# Editing a minibinder against phospholipase A2

The target is phospholipase A2 from Strongylidae.

Target sequence: MLRNILLLLLSLTYIAADHEIASIPMNLALINFDGMCKCELGYTALVYKGHGCWCGTGASGTPVDEVDTCCKARALCYRAARTSGKCTFMGLYTDMYNWDCIDRIAICKGKTECEKALCACDTAAVRCWARQPKPKSKKKCNKA

Starting binder: NEEPYENLTPDQQTNRELKKIIAEDLFAVTKEQAAKHGLSTDAVDAGAKITDADEKLAAAVGIMKEVMAEIKAQQ

Folding the sequences together gives this model.
């Protein structure tokens, strides 16, 4: 998502912009991901939106902490689902997977390869975040 | 008409907010794709004015499907 003219102009003031690494798409699966956060973490995924370099619309730079590293891993996982051919471009944005919350554990029930891949990306991210304290405030991306 | 924000549970509040965030991103991606392929962005601009979260999200998905189908038809 980070492909606007403003970022191109800003790169004229920065030599090493990592903008070519894709941002996390804000897609229909995000509804499911938010539910998984509530299931396993007890709070909405919106807690993380805009944290660091990778937990929002940004898609470049060195993660600012372990929470942001989880976000980067999720973004790369989604990218792999697209580049491997498991998800079409449209599917990456509009596919939703079935899942259940059972005893605070998210269980993937997706049927297509795209649904399985996106659900796996999301559960891995939620569990990555579960190993970190809940952030009290959102850190900014440290641009070089 | 959309239920007033203060009548929603916290989960309903975050779900409404999430739907609006998703819809806005889908519109942005769709507008970029339409412009890149010489297609009108009028439908996206109209959809972006929708205020009801469920209606806005449904419009964002539908318009994206239509634009992407038209792009495929050009090929």
């Amino acid at each position: 998502m980070l492909r606007n003219i403003l970022l191109l102009l800003l790169s004229l003031t920065y030599i090493a912009a990592d903008h070519e690494i894709a941002s996390i798409p804000m897609n229909l699966a995000l509804i499911n991901f938010d539910g998984m956060c509530k299931c396993e973490l007890g709070y909405t995924a919106l807690v993380y939106k805009g944290h660091g370099c990778w937990c929002g619309t940004g898609a470049s730079g060195t993660p600012v902490d372990e929470v942001d590293t989880c976000c980067k891993a999720r973004a790369l996982c989604y990218r792999a689902a697209r580049t491997s051919g498991k998800c079409t471009f449209m599917g990456l944005y509009t596919d939703m997977y079935n899942w259940d919350c059972i005893d605070r554990i998210a269980i993937c029930k997706g049927k297509t390869e795209c649904e399985k891949a996106l659900c796996a990306c999301d559960t891995a991210a939620v569990r990555c975040w579960a190993r970190q304290p809940k952030p009290k405030s959102k850190k900014k991306c440290n641009k070089a | 008409n959309e239920e007033p924000y203060e009548n929603l549970t916290p989960d309903q509040q975050t779900n409404r907010e999430l739907k609006k965030i998703i819809a806005e991103d889908l519109f942005a991606v769709t507008k970029e794709q339409a412009a890149k392929h010489g297609l009108s962005t009028d439908a996206v601009d109209a959809g972006a004015k929708i205020t009801d979260a469920d209606e806005k999200l449904a419009a964002a998905v539908g318009i994206m499907k239509e634009v992407m189908a038209e792009i495929k038809a050009q090929q």

All structures and effects on binding described here are computed predictions, not measurements.

## 1. N15→E/Q33→L

In the binder's first helix, N15 hydrogen-bonds to target K38, and Q33 rests against target F89. With both edits, predicted affinity is lower than for the starting binder.

L33 still meets F89, but E15 only grazes K38, and binder D25 loses its hydrogen bond to the backbone of target M26. Placing an acid near a lysine does not guarantee a salt bridge.

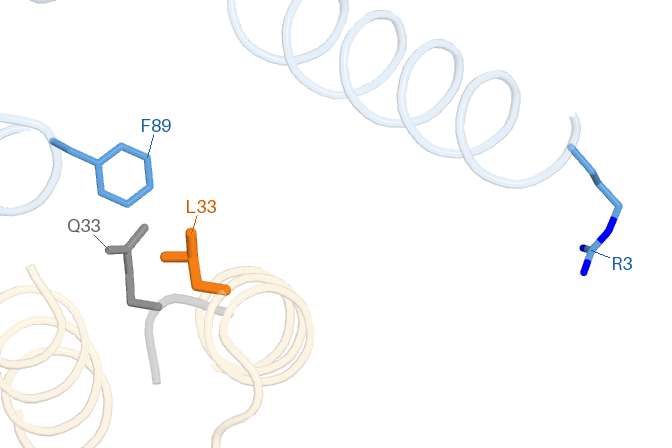
Q33→L beside target R3 and F89, with the old side chain gray, the new one orange and target residues blue. Throughout, dashed lines are the polar contacts of just the one model drawn; the text follows the consensus of the predictions, so the two can differ.

## 2. V29→F/L57→F

Binder V29, in helix 1, touches target F89 and Y93, while L57, in helix 3, touches target L28. Making both phenylalanine is predicted to destabilize the complex severely.

No reliable binding arrangement emerges. One or both rings may be too bulky for these hydrophobic sites.

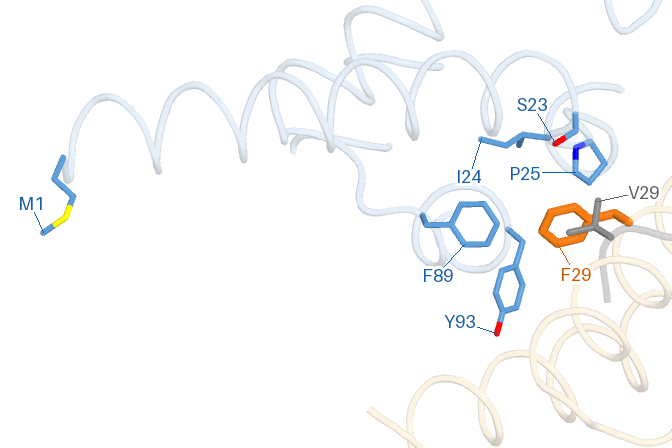
V29→F with nearby target residues, including F89 and Y93.

## 3. L18→V/L57→Y

Binder L18, in helix 1, lies against target L30, I31 and D34, and L57 against target L28. This pair is computed to be strongly unfavorable.

V18 keeps its partners and adds target L46, whereas Y57 switches to target I31. Binder I22 loses target N27, and binder D25 trades target M26 for I24. The larger ring may disturb the fit, though its effect is not isolated.

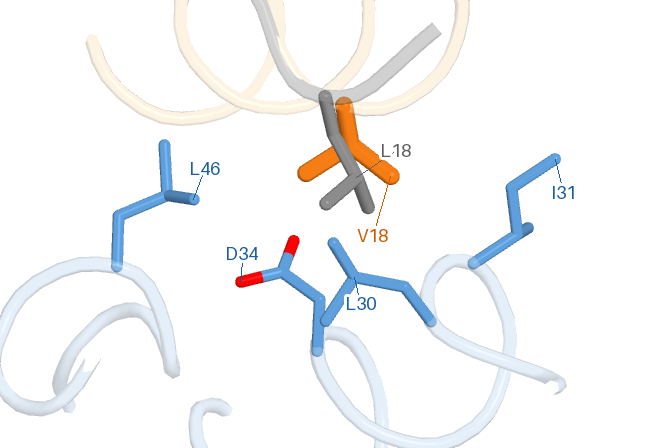
L18→V among target L30, I31, D34 and L46.

## 4. I22→E

Binder I22, in helix 1, nestles among target M26, N27, L28, L30 and I31. Predicted affinity decreases with glutamate here.

E22 only skims the patch. Binder N15 and D25 lose their original hydrogen bonds, although new contacts form nearby. A carboxylate is costly to strip of water and probably suits this largely nonpolar site poorly.

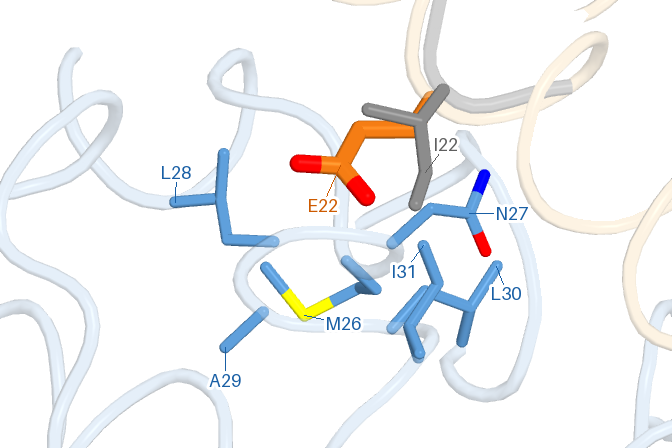
I22→E beside the target stretch from M26 to I31.

## 5. T14→V

Binder T14, in helix 1, hydrogen-bonds to target K38 and touches target T44 and L46. Predicted affinity increases with valine, and this design becomes the running best.

V14 keeps T44 and L46, while the hydrogen bonds to K38 from binder positions 14 and 15 both disappear. Valine replaces threonine's hydroxyl with a methyl, which plausibly makes a better neighbor for L46.

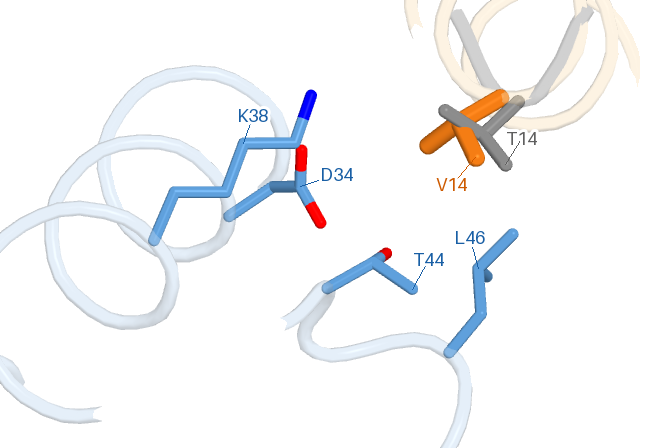
T14→V near target D34, K38, T44 and L46.

## 6. V61→K/M68→R

With V14 carried forward, these edits alter helix 3, where V61 contacts target L28 and M68 contacts target F89 and M90. Predicted affinity is far lower than for the running best.

The binder can no longer be placed with confidence. Positive charges are likely poor partners for these nonpolar side chains.

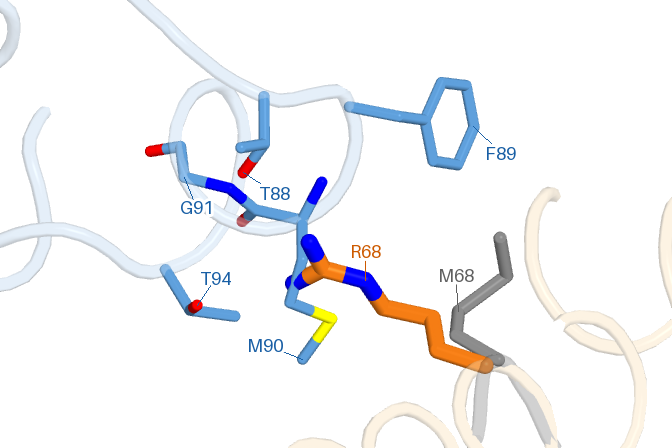
M68→R near target F89, M90 and T94.

## 7. M64→T/E70→Y

Also in helix 3, M64 sits against target F89, M90 and Y93, while binder E70 has no lasting target contact. Together the edits are predicted to be very harmful.

The modelled complex is too uncertain to show contacts. Short, polar threonine may fail to fill methionine's space, but Y70 could also contribute.

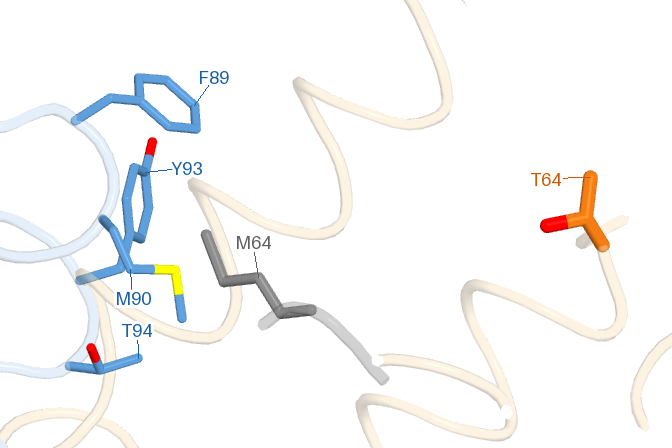
M64→T beside target F89, M90, Y93 and T94.

## 8. Q33→M

Binder Q33 leans on target F89. Methionine here is predicted to be harmless but no real help, so it is not kept.

The binder shifts, and M33 still touches F89. That contact apparently accepts either a polar or a nonpolar flexible side chain.

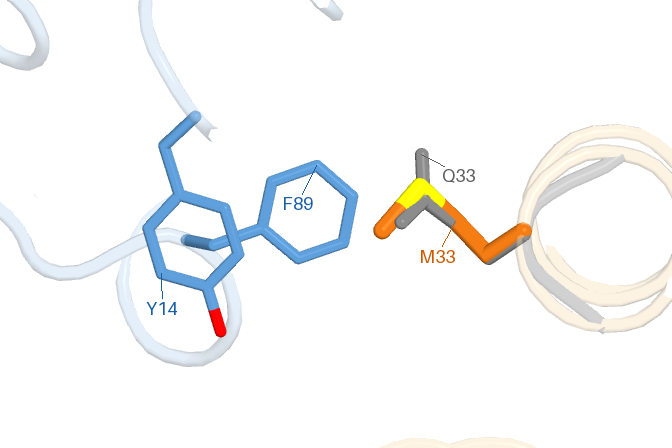
Q33→M with target Y14 and F89.

## 9. V61→A/A73→V

In helix 3, V61 touches target L28, and binder A73 has no regular partner on the target. The combination is computed to be unfavorable.

Neither new residue holds a target contact, and the binder changes position. Alanine is probably too short to reach L28.

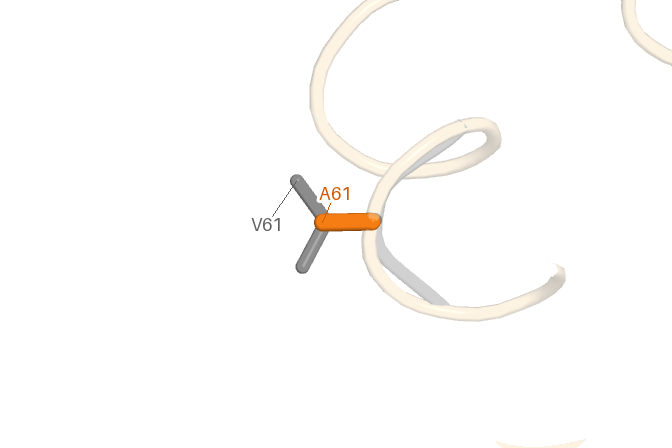
V61→A, with no target residue close enough to draw.

## 10. L26→Q/A59→Q

Binder L26, in helix 1, presses against target Y93, while A59, in helix 3, makes no consistent contact. Predicted affinity decreases sharply with the two glutamines.

The prediction yields no trustworthy placement. An amide may be a poor substitute for leucine against the aromatic ring, or Q59 may disturb the binder itself.

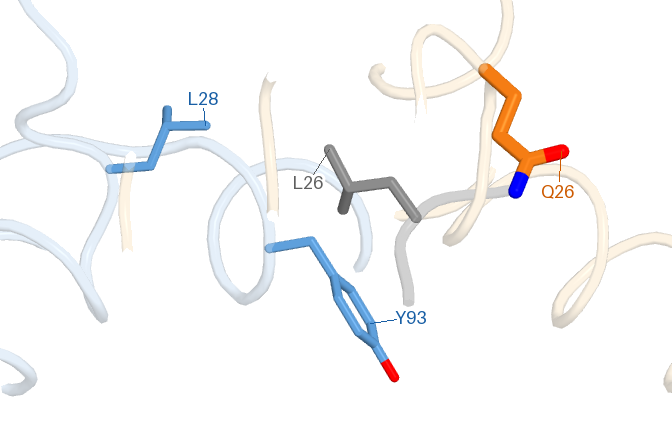
L26→Q near target L28 and Y93.

## 11. I22→T/E66→P

In the running best, I22 contacts target M26, L28, L30 and I31, and E66, in helix 3, has no steady partner. This design is predicted to destabilize the complex greatly.

Its binding geometry is unresolved. Either edit could be responsible, since threonine offers less hydrophobic surface and proline tends to break helices.

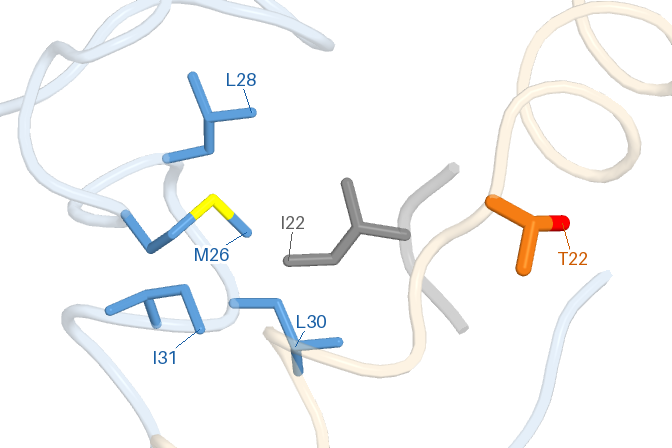
I22→T among target M26, L28, L30 and I31.

## 12. L26→K/K65→L

Binder L26 meets target Y93, and K65, in helix 3, meets target M90. After this exchange, predicted affinity is much lower.

No dependable complex is modelled. Overall composition is unchanged, so location seems to matter, perhaps because a charge now replaces the leucine beside Y93.

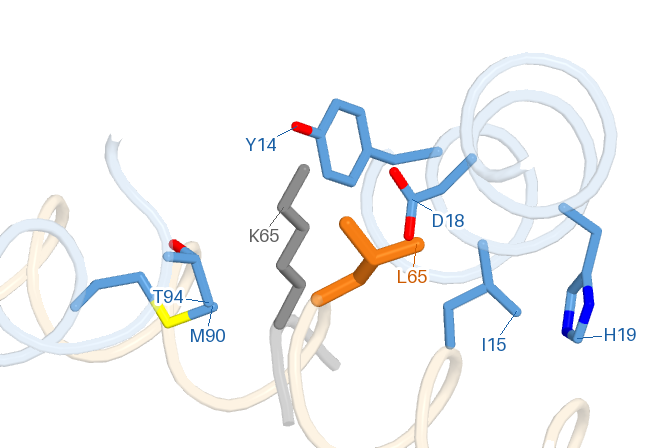
K65→L with nearby target residues, including D18, M90 and T94.

## 13. K19→E/D25→I

In helix 1 of the running best, K19 has no persistent contact, and D25 merely brushes target T57. The edits are computed to be highly unfavorable.

The binder's position becomes uncertain. The sparse original contacts do not explain so large an effect.

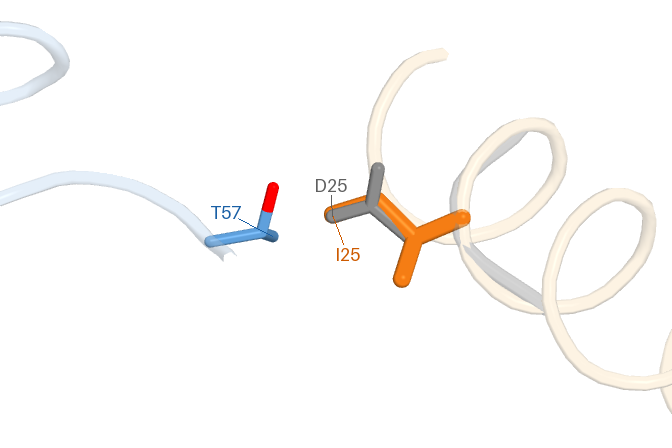
D25→I near target T57.

## 14. L26→E

Binder L26, the neighbor of target Y93, now changes alone. Glutamate is predicted to be severely harmful.

This single edit leaves the binder without a credible placement, suggesting that position 26 needs a hydrophobic side chain. Losing that leucine could also account for designs 10 and 12.

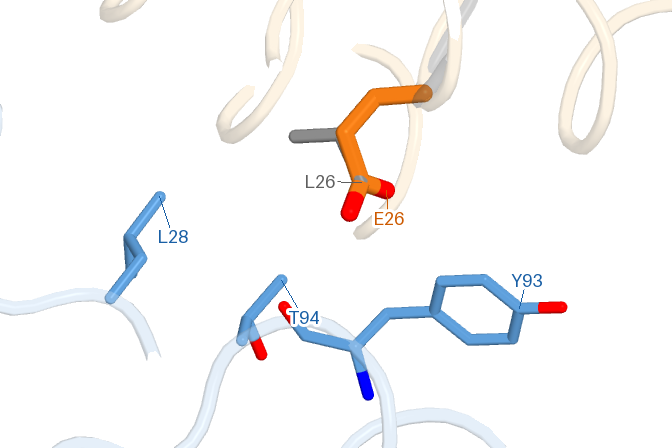
L26→E beside target L28, Y93 and T94.

## 15. K20→D/E70→K

Neither binder K20, in helix 1, nor E70, in helix 3, touches the target consistently. With both charges reversed, predicted affinity is higher, and the edits join V14 in the running best.

The new residues make no steady target contact either, so contacts do not explain the gain. Longer-range electrostatics or effects within the binder are possible causes.

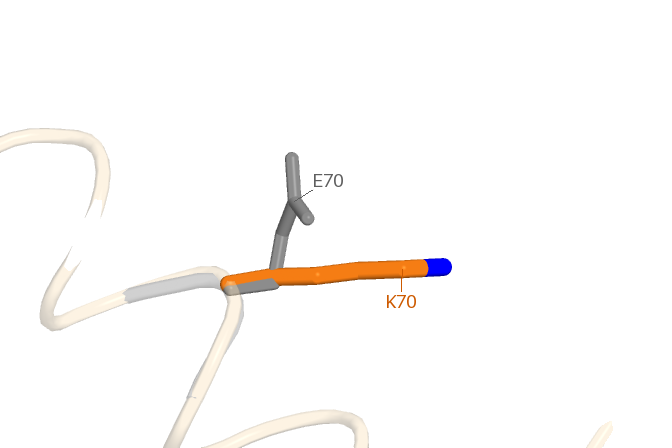
E70→K, with no target residue within drawing range.

## 16. L26→H/L57→D

Binder L26 and L57 cover target Y93 and L28, respectively. Compared with the new running best, predicted affinity decreases steeply.

No convincing arrangement is found. Replacing two leucines with polar side chains probably removes hydrophobic support from both contacting helices.

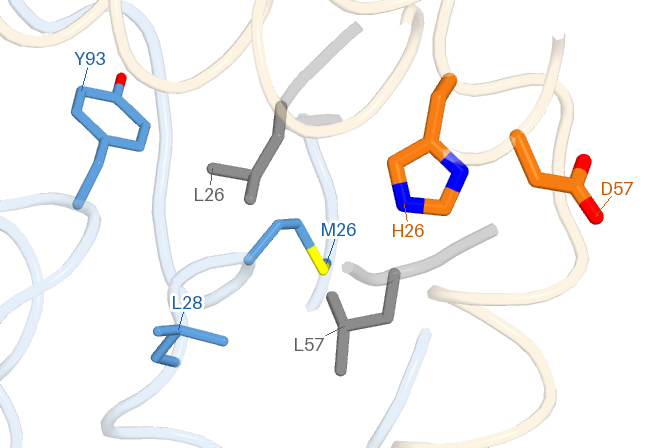
L26→H/L57→D with target M26, L28 and Y93.

## 17. I22→T/L57→F

Binder I22 now touches target N27, L28, L30 and I31, sharing L28 with binder L57. The pair is predicted to be very harmful.

The new contacts cannot be read reliably. Threonine may underfill the patch while phenylalanine crowds it. Both edits appeared in earlier unfavorable pairs, but neither has been tested alone.

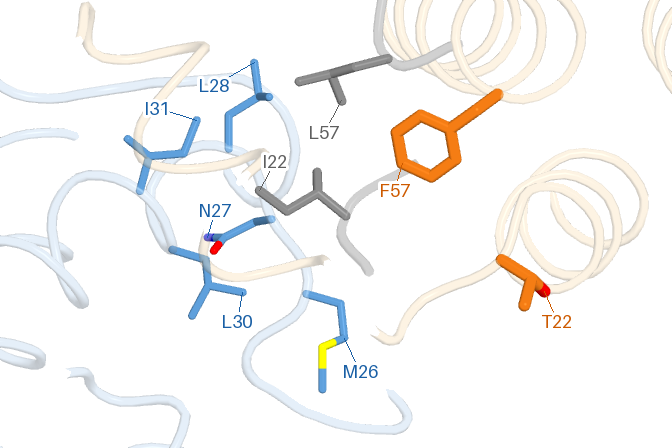
I22→T/L57→F near target N27, L28, L30 and I31.

## 18. D25→N/A28→K

In helix 1 of the running best, D25 rests on target M26, while binder A28 has no stable contact. These edits are predicted to stabilize the complex and are kept.

N25 nestles against target S23 and M26, hydrogen-bonding to both backbones and to the S23 side chain. Binder K28 only grazes S23. Unlike aspartate, asparagine can donate as well as accept hydrogen bonds, which may explain the gain, although the two edits are not separated.

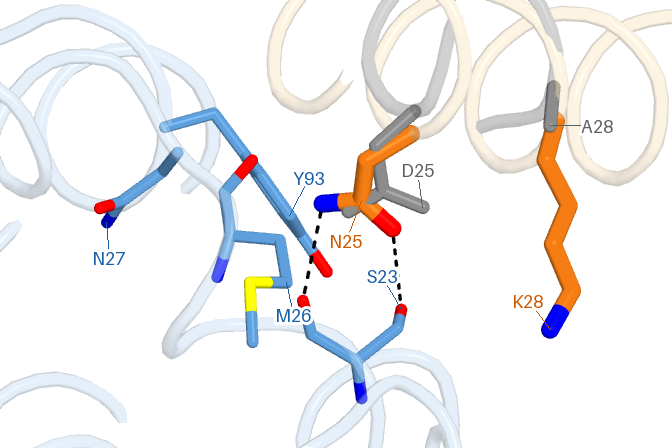
D25→N/A28→K beside target S23, M26, N27 and Y93.

## What the predictions favor

The best design overall is design 18, carrying T14→V/K20→D/D25→N/A28→K/E70→K. Its predicted affinity is far higher than the starting binder's, and its interface is modelled confidently.

Final binder: NEEPYENLTPDQQVNRELKDIIAENLFKVTKEQAAKHGLSTDAVDAGAKITDADEKLAAAVGIMKEVMAKIKAQQ

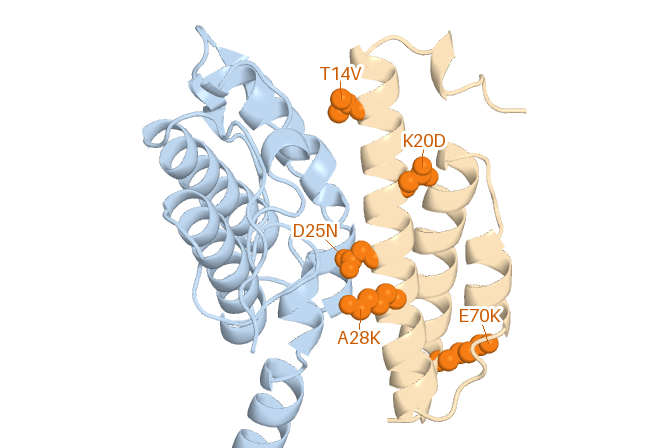
The final complex, with the target pale blue, the binder pale orange and side chains that differ from the start as orange spheres.

The predictions favor a hydrophobic face built from helices 1 and 3. Aliphatic binder residues L18, I22 and L57 cover the target patch formed by L28, L30 and I31. Binder L26, V29, M64 and M68 supply nonpolar surface for target F89, M90 and Y93. Nearby, binder position 33 accepts glutamine or methionine.

Around this core, valine is favored over threonine at binder position 14, beside target T44 and L46. Binder D11 keeps a salt bridge to target K38, and the neutral amide of binder N25 bonds to target S23 and M26. The evidence supports N25 only together with K28, and D20 only together with K70.

The predictions argue most directly against glutamate at binder positions 22 and 26. Paired edits also caution against other polar or charged residues in the core, aromatic rings at 29 or 57, shorter side chains at 61 or 64, and proline within helix 3.